# Editing a minibinder against toxin ParE1/3/4

The target is toxin ParE1/3/4 from Microcella: MSGAGRLLRVAAEAKDDLRQLLEWSGTSYGPGARDDYEELIEQAIMALLANPEVQGSRRRDELSRGVRSFHLRGVLRRTVSDPRHALYFRYDDRTLTLLRVLHERQDPRL

The starting binder is: MELSEEKKKKVESLDALADALGVEIREVNVKGDIEIELNGKPVTAKSLQKLPKEQAIRIISLIVRAGELLEKINQ

Here is the predicted structure of the unmutated complex.
């Protein structure tokens, strides 16, 4: 039953990833950039909650069974023009779990 | 007291922010994974779209603050 209202779960590692990304954007480009990244990530999470297999969502079973990725460039009306991070997540009928938020140059092995 | 005054103030601030946004965040395991609900219902695309923009952005901030608090408690 798609659309049954999955819970958003955030893994401890993803919480750390988000903190680091937002701190980096704020210290590097100011509080406006931090806000833009928050909005970008929220838009990505909304898209995945609506459809975990939306265009731009890719299977990544080579990392771990059931893992998918969604590069932030896939957000349609992006608040950040050239984002270089991807969300890594898993989902089932009840839950979408954000596992990691990594720069494209980082090793995504979980 | 089990928590320092600084940690207690951060817990109270996070609770106040979550109350203002109608957000429940709870730790679901010892690793520090959290689940997020809005007004007793799971977070969905619709529930996020219903929030004013400023409030929706605050959900990511709450996730980050929860991680910071958990890190300090576990030190």
């Amino acid at each position: 039953m798609s659309g049954a209202g999955r819970l958003l779960r955030v893994a401890a590692e993803a919480k750390d990833d988000l903190r680091q990304l937002l701190e980096w954007s704020g210290t590097s480009y100011g509080p406006g950039a931090r806000d833009d990244y928050e909005e970008l990530i929220e838009q990505a999470i909304m898209a995945l909650l609506a459809n975990p297999e939306v265009q731009g969502s890719r299977r990544r079973d080579e990392l771990s069974r059931g893992v998918r990725s969604f590069h932030l460039r896939g957000v349609l009306r992006r608040t950040v023009s050239d984002p270089r991070h991807a969300l890594y997540f898993r989902y089932d009928d009840r839950t979408l779990t954000l596992l990691r938020v990594l720069h494209e140059r980082q090793d995504p092995r979980l | 007291m089990e928590l320092s005054e600084e940690k207690k103030k951060k817990v109270e601030s996070l609770d106040a922010l979550a109350d203002a946004l109608g957000v429940e965040i709870r730790e679901v395991n010892v690793k520090g994974d959290i689940e997020i609900e809005l007004n007793g219902k799971p977070v969905t695309a619709k529930s996020l779209q219903k929030l004013p923009k400023e409030q929706a952005i605050r959900i990511i901030s709450l996730i980050v603050r929860a991680g910071e608090l958990l890190e300090k408690i576990n030190q």

All structures and binding outcomes here are computed predictions, not measurements.

## Round 1

How does T44Y+G67L+E71Y, spanning a binder loop and helix 3, compare with the start?

Result: Predicted binding is weaker, and the variant cannot be placed reliably. Originally, binder T44 rests against target G5, G67 grazes target K15, and E71 lies near the like-charged target D16. All three edits add bulk, so crowding is plausible. The start remains the working design.

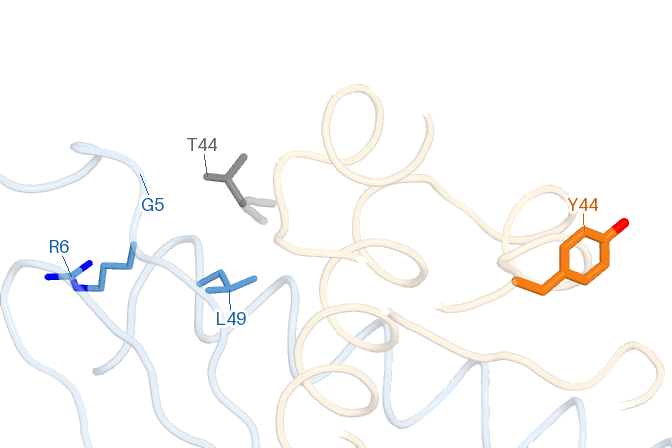
T44Y overlaid on the earlier pose near target G5, R6 and L49, with the old side chain gray, the new one orange and target residues blue. The close-ups each come from a single predicted structure, whose polar contacts are dashed; only those that persist from model to model count as bonds in the text.

## Round 2

What follows from L48I+A56D+E68D, in helices 2 and 3?

Result: The variant scores level with the working design and is not kept. Binder I48 adds target E42 to its contact with M46, and D68 forms a salt bridge with target R19. However, D56 sits near the negative target D35, so gains and costs may cancel.

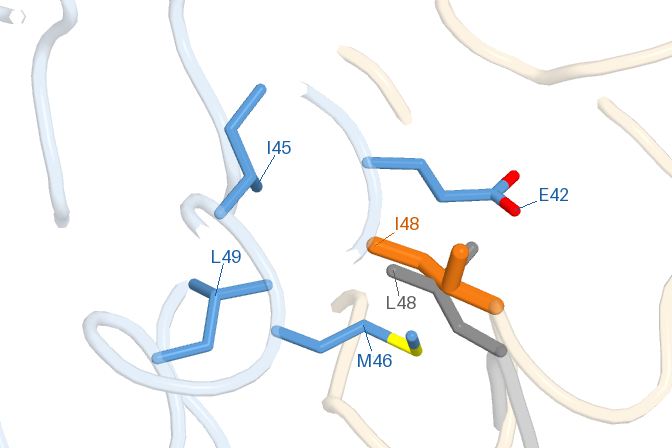
L48I beside target E42, I45, M46 and L49.

## Round 3

How does E35F+V64N, in strand 2 and helix 3, fare?

Result: It is inferior by the score, has no dependable pose, and is dropped. Phenylalanine cannot keep binder E35's salt bridge with target R9. Asparagine puts a polar amide where binder V64 meets target L18 and R19. Either change could be responsible.

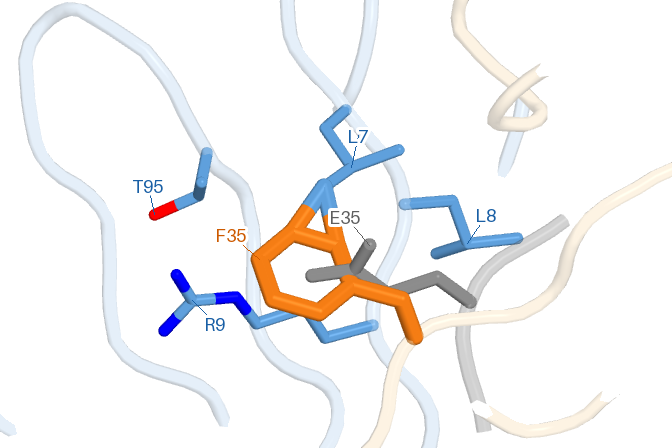
E35F beside target L7, L8, R9 and T95.

## Round 4

What does I36W+T44F+I57D do in strand 2, a loop and helix 3?

Result: It scores below the working design, with its placement uncertain, and is set aside. Binder I36 pairs backbones with target L8, and T44 lies against target G5, where large rings may not fit. Replacing binder I57 with aspartate could also repel its neighbor, target E38.

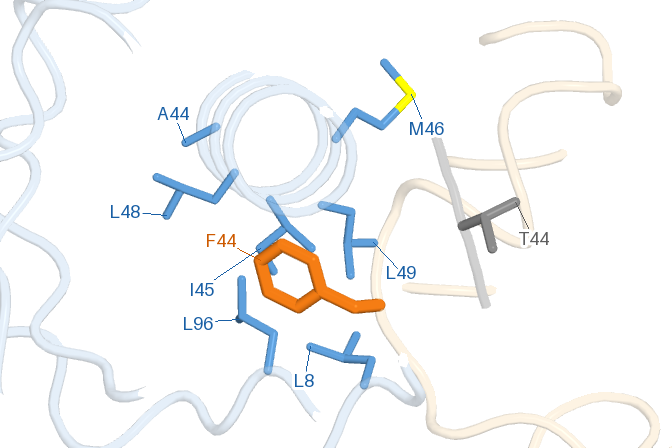
T44F overlaid on the earlier pose, with target L8, I45, M46 and L49 among the residues drawn.

## Round 5

How does I57M+G67A+E71S, all in helix 3, compare?

Result: Predicted binding is much stronger, and this becomes the working design. Binder position 57 moves from target E38 to lie along E42, Q43 and M46. A67 settles against target K15. Serine at 71 removes a negative charge near target D16 and hydrogen-bonds to both D16 and R19.

The pose also shifts: binder E27 gains a salt bridge with target K15, while binder I36 loses its backbone bond to target L8. Relieved repulsion and closer packing probably help, but no edit is tested alone.

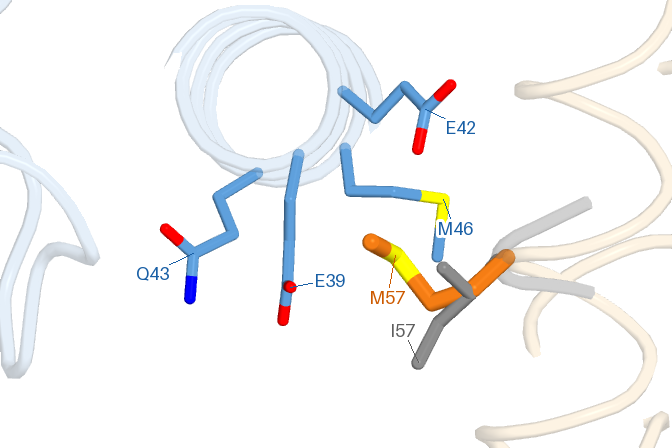
I57M near target E39, E42, Q43 and M46, with the old binder overlaid on the new pose.

## Round 6

What happens with E27K+A67E+E68F, in strand 1 and helix 3?

Result: The variant is far inferior by the score and finds no reliable pose, so it is discarded. Binder E27 and E68 form salt bridges with target K15 and R34, respectively, which neither replacement can make. Glutamate may also be too large where binder A67 nestles against target K15.

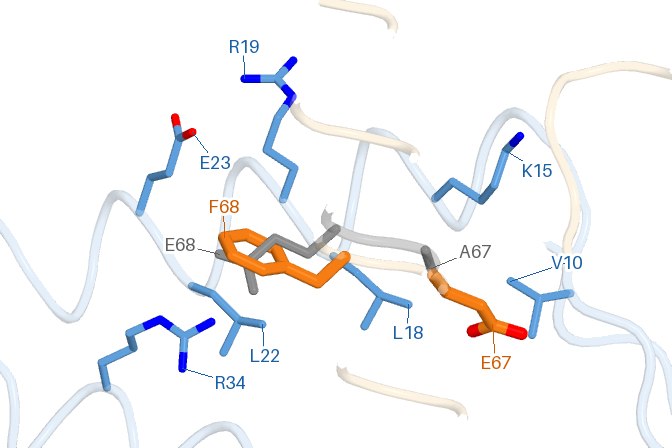
E68F and A67E overlaid on the earlier pose near target K15, R19, L22 and R34.

## Round 7

How does I34L+L48Y, in strand 2 and helix 2, fare?

Result: Predicted binding is much weaker, the docking is uncertain, and neither edit is kept. Binder I34 pairs backbones with target V10 and contacts V10 and K15. Leucine branches differently and generally suits strands less well. Tyrosine adds bulk where binder L48 only brushes target M46 and L49, offering another possible cause.

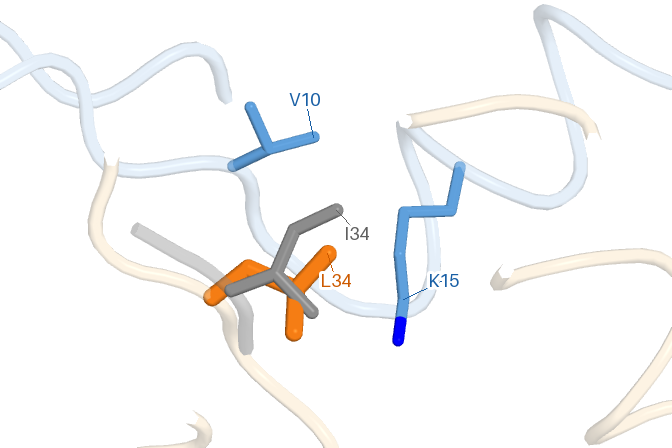
I34L beside target V10 and K15.

## Round 8

What comes of S4T+V64I, in an early loop and helix 3?

Result: It scores above the working design and replaces it. In the current pose, binder V64 contacts target E42, whereas isoleucine also reaches target I41 and I45. Its extra carbon seems to fill a hydrophobic patch. Binder position 4 has no lasting target contact before or after, making V64I the likelier contributor.

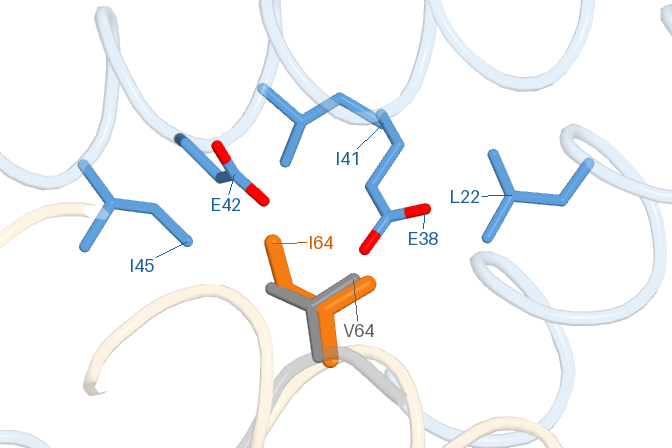
V64I among target L22, E38, I41, E42 and I45.

## Round 9

How does I36V+S61A+I64F, in strand 2 and helix 3, compare?

Result: It scores far below the working design, cannot be positioned with confidence, and is rejected. Binder I36 only skims target L8, while S61 makes hydrogen bonds to target E38 and E42 that alanine cannot. A rigid ring at binder position 64 may overfill the space by target I41 and I45, though the effects are not separated.

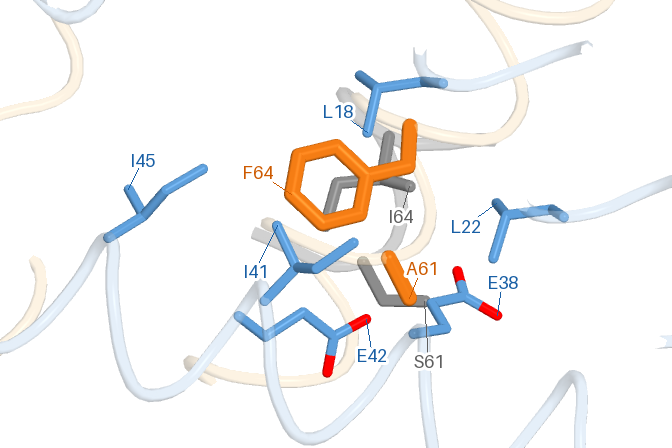
I64F and S61A near target L22, E38, I41, E42 and I45.

## Round 10

What is the effect of E27S+A56E, in strand 1 and helix 3?

Result: Predicted binding is much weaker and no trustworthy pose emerges, so the working design stands. Serine gives up binder E27's salt bridge with target K15. Binder A56 now rests against the hydrophobic target M46, where a longer, charged side chain may be awkward.

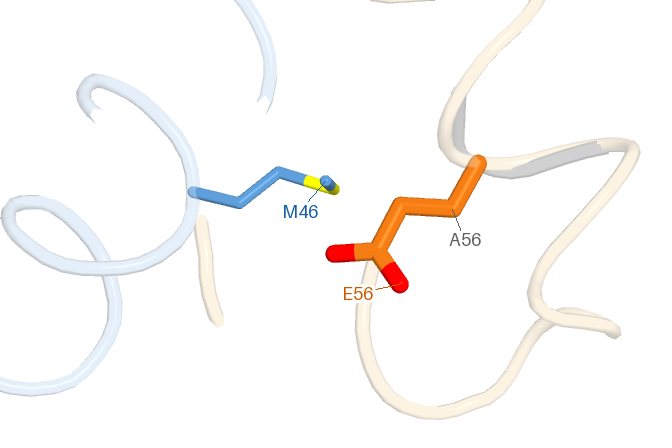
A56E beside target M46.

## Round 11

How does N29E+R65N, in a loop and helix 3, fare?

Result: It is markedly inferior by the score, with an unresolved pose, and is dropped. Binder N29 makes only glancing contact with target R9. Binder R65 forms a salt bridge with target E38, despite the positive target R34 nearby. Short, neutral asparagine cannot replace that bridge, which may contribute.

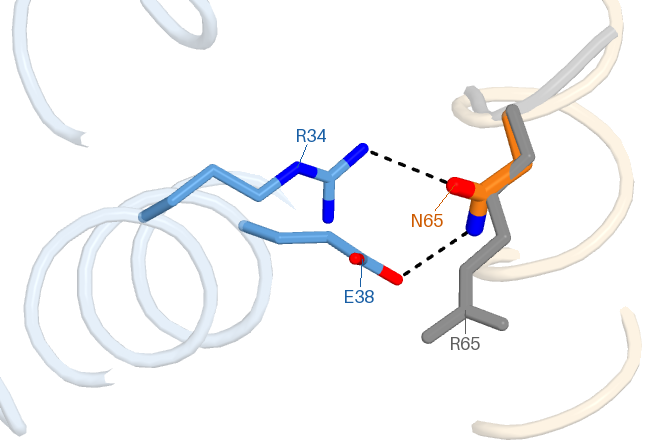
R65N beside target R34 and E38.

## Round 12

What does D33Y+E35Y do in strand 2 and the loop before it?

Result: The pair scores far below the working design and is not kept. Binder Y33 still touches target R9 and A11 but loses aspartate's hydrogen bond to the target A12 backbone. Y35 retains target L7 but loses R9, salt bridge included. These polar links appear to outweigh relief of binder D33's repulsion with target E13.

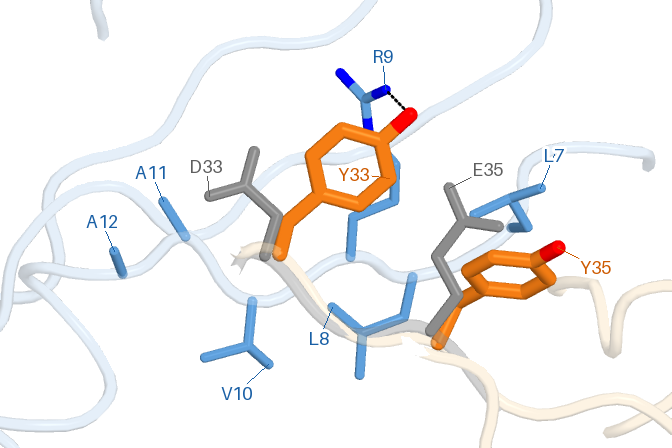
D33Y and E35Y along target L7 through A12.

## Round 13

How does E27S+E35L, in strands 1 and 2, compare?

Result: Predicted binding is weaker, and the working design stays. Neither new residue holds a target contact, so the salt bridges from binder E27 to target K15 and from binder E35 to target R9 disappear. Binder D33 picks up a bridge to R9, which apparently does not compensate.

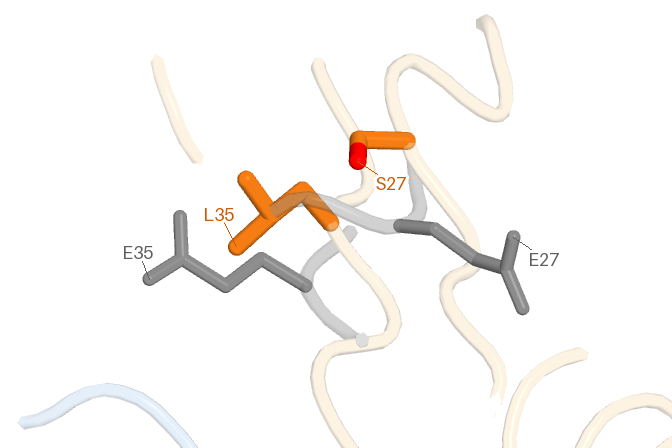
E35L and E27S, with the old binder overlaid on the new pose and no target residue close enough to draw.

## Round 14

What follows from N29E+K31Y+I34L, in a loop and strand 2?

Result: The variant is far inferior by the score and is discarded. Binder L34 keeps the backbone bond with target V10 but no longer packs against that residue. E29 loses its faint contact with target R9, and Y31, like the lysine, only grazes target A12. Together with round 7, this suggests that isoleucine's shape matters, although N29E also appears in two losing variants.

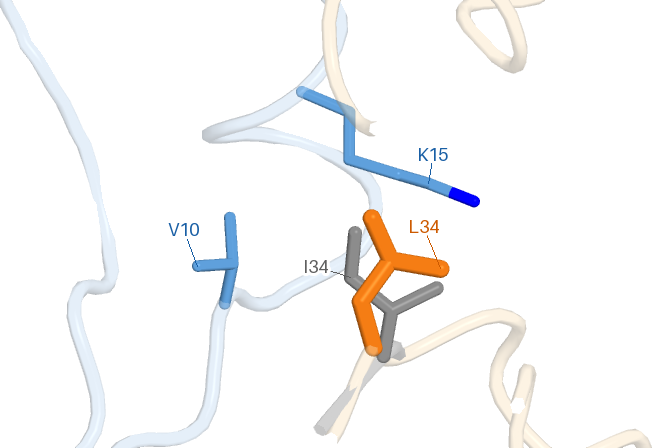
I34L next to target V10 and K15.

## Round 15

How does K10Q+L38M, in helix 1 and a loop, fare?

Result: It is superior by the score and becomes the working design. Neither binder position has a persistent target contact, before or after. Binder S61 gains packing against target E42, but the contacts do not really explain the improvement.

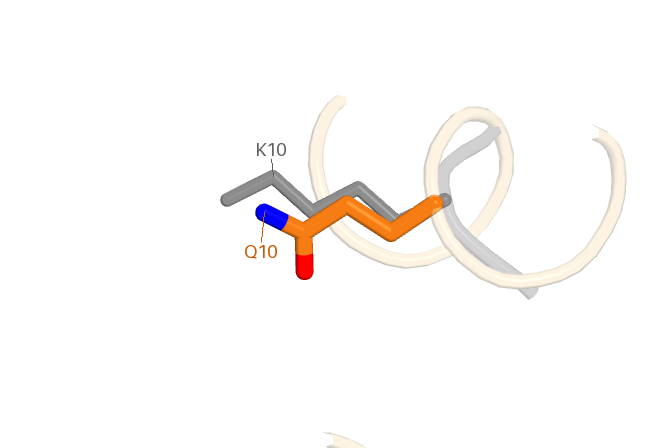
K10Q, with no target residue close enough to draw.

## Round 16

What happens with E35L+T44W, in strand 2 and a loop?

Result: Predicted binding is much weaker, and both edits are dropped. Binder L35 touches target L7 but loses the salt bridge to R9. W44 keeps target R6 and L7 and trades G5 for R94, while binder K46 loses its backbone bond with target A4. The large ring may push the loop away from the target.

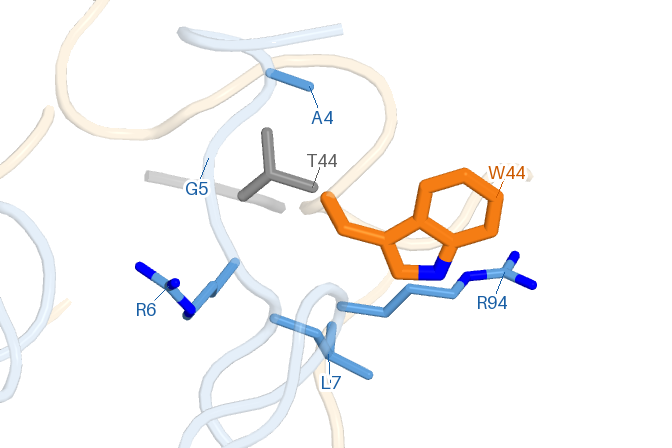
T44W beside target A4, G5, R6, L7 and R94.

## Round 17

What is the effect of S13E+K53R, in helices 1 and 3?

Result: Predicted binding is about unchanged, so the working design remains. Binder position 13 stays off the interface, and position 53 goes from no lasting contact to brushing target Q43 and M46. Both seem peripheral in this pose.

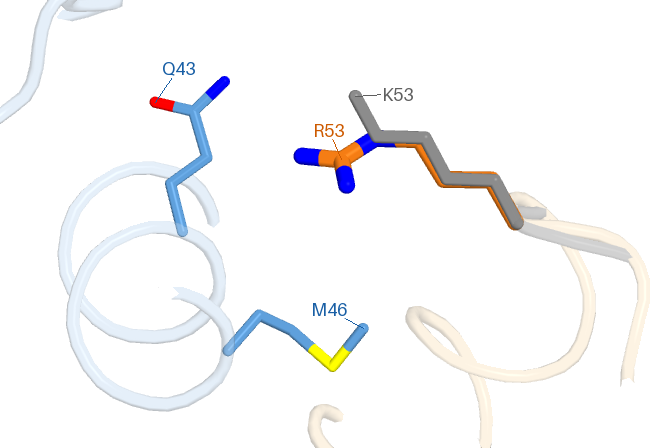
K53R near target Q43 and M46.

## Round 18

How does E37N+S61G+L62F, in strand 2 and helix 3, compare?

Result: It scores roughly even with the working design and is not adopted. Binder positions 37 and 62 make no sustained target contact either way. Glycine loses binder S61's hydrogen bonds to target E38 and E42, so these seem dispensable, which points toward I64F or I36V in round 9.

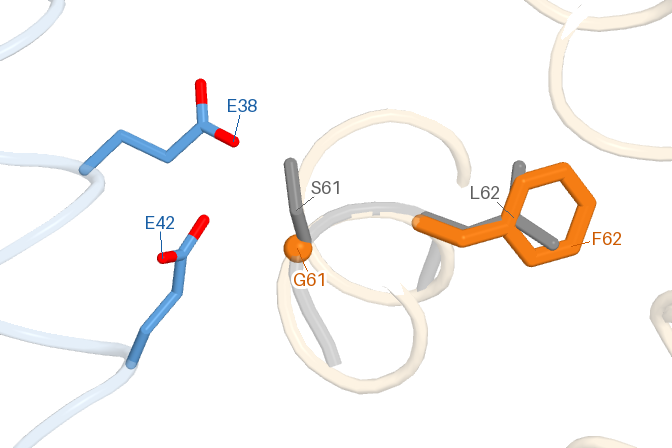
S61G and L62F, with target E38 and E42.

## What this target wants from a binder

The best design carries S4T+K10Q+L38M+I57M+V64I+G67A+E71S. It scores far above the start and has a confidently predicted interface: MELTEEKKKQVESLDALADALGVEIREVNVKGDIEIEMNGKPVTAKSLQKLPKEQAMRIISLIIRAAELLSKINQ

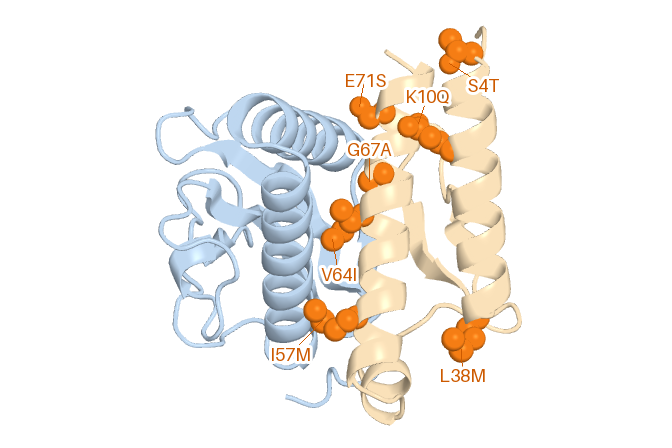
The final complex, with the target pale blue, the binder pale orange and side chains that differ from the start as orange spheres.

Along the target's strand, the predictions favor binder I34 paired with V10, glutamate at 35 for R9, and aspartate at 33 for the A12 backbone. A compact T44 accompanies backbone bonds from binder A45 and K46 to target R6 and A4.

Against the target's helices, they favor nonaromatic hydrophobic side chains on binder helix 3: M57 by target E42 and Q43, I60 by I45 and M46, I63 reaching the strand at L8 and V10, and I64 by I41 and I45. Small binder residues suit the neighboring stretch, with A67 against target K15 and S71 bonding to D16 and R19. Binder R65 and E68 complement target E38 and R34.

The predictions disfavor aromatic residues at binder positions 44 and 64, leucine at 34, bulk at 67, and giving up the acids at 27 and 35. Because every round combines edits, these preferences for single positions remain inferences.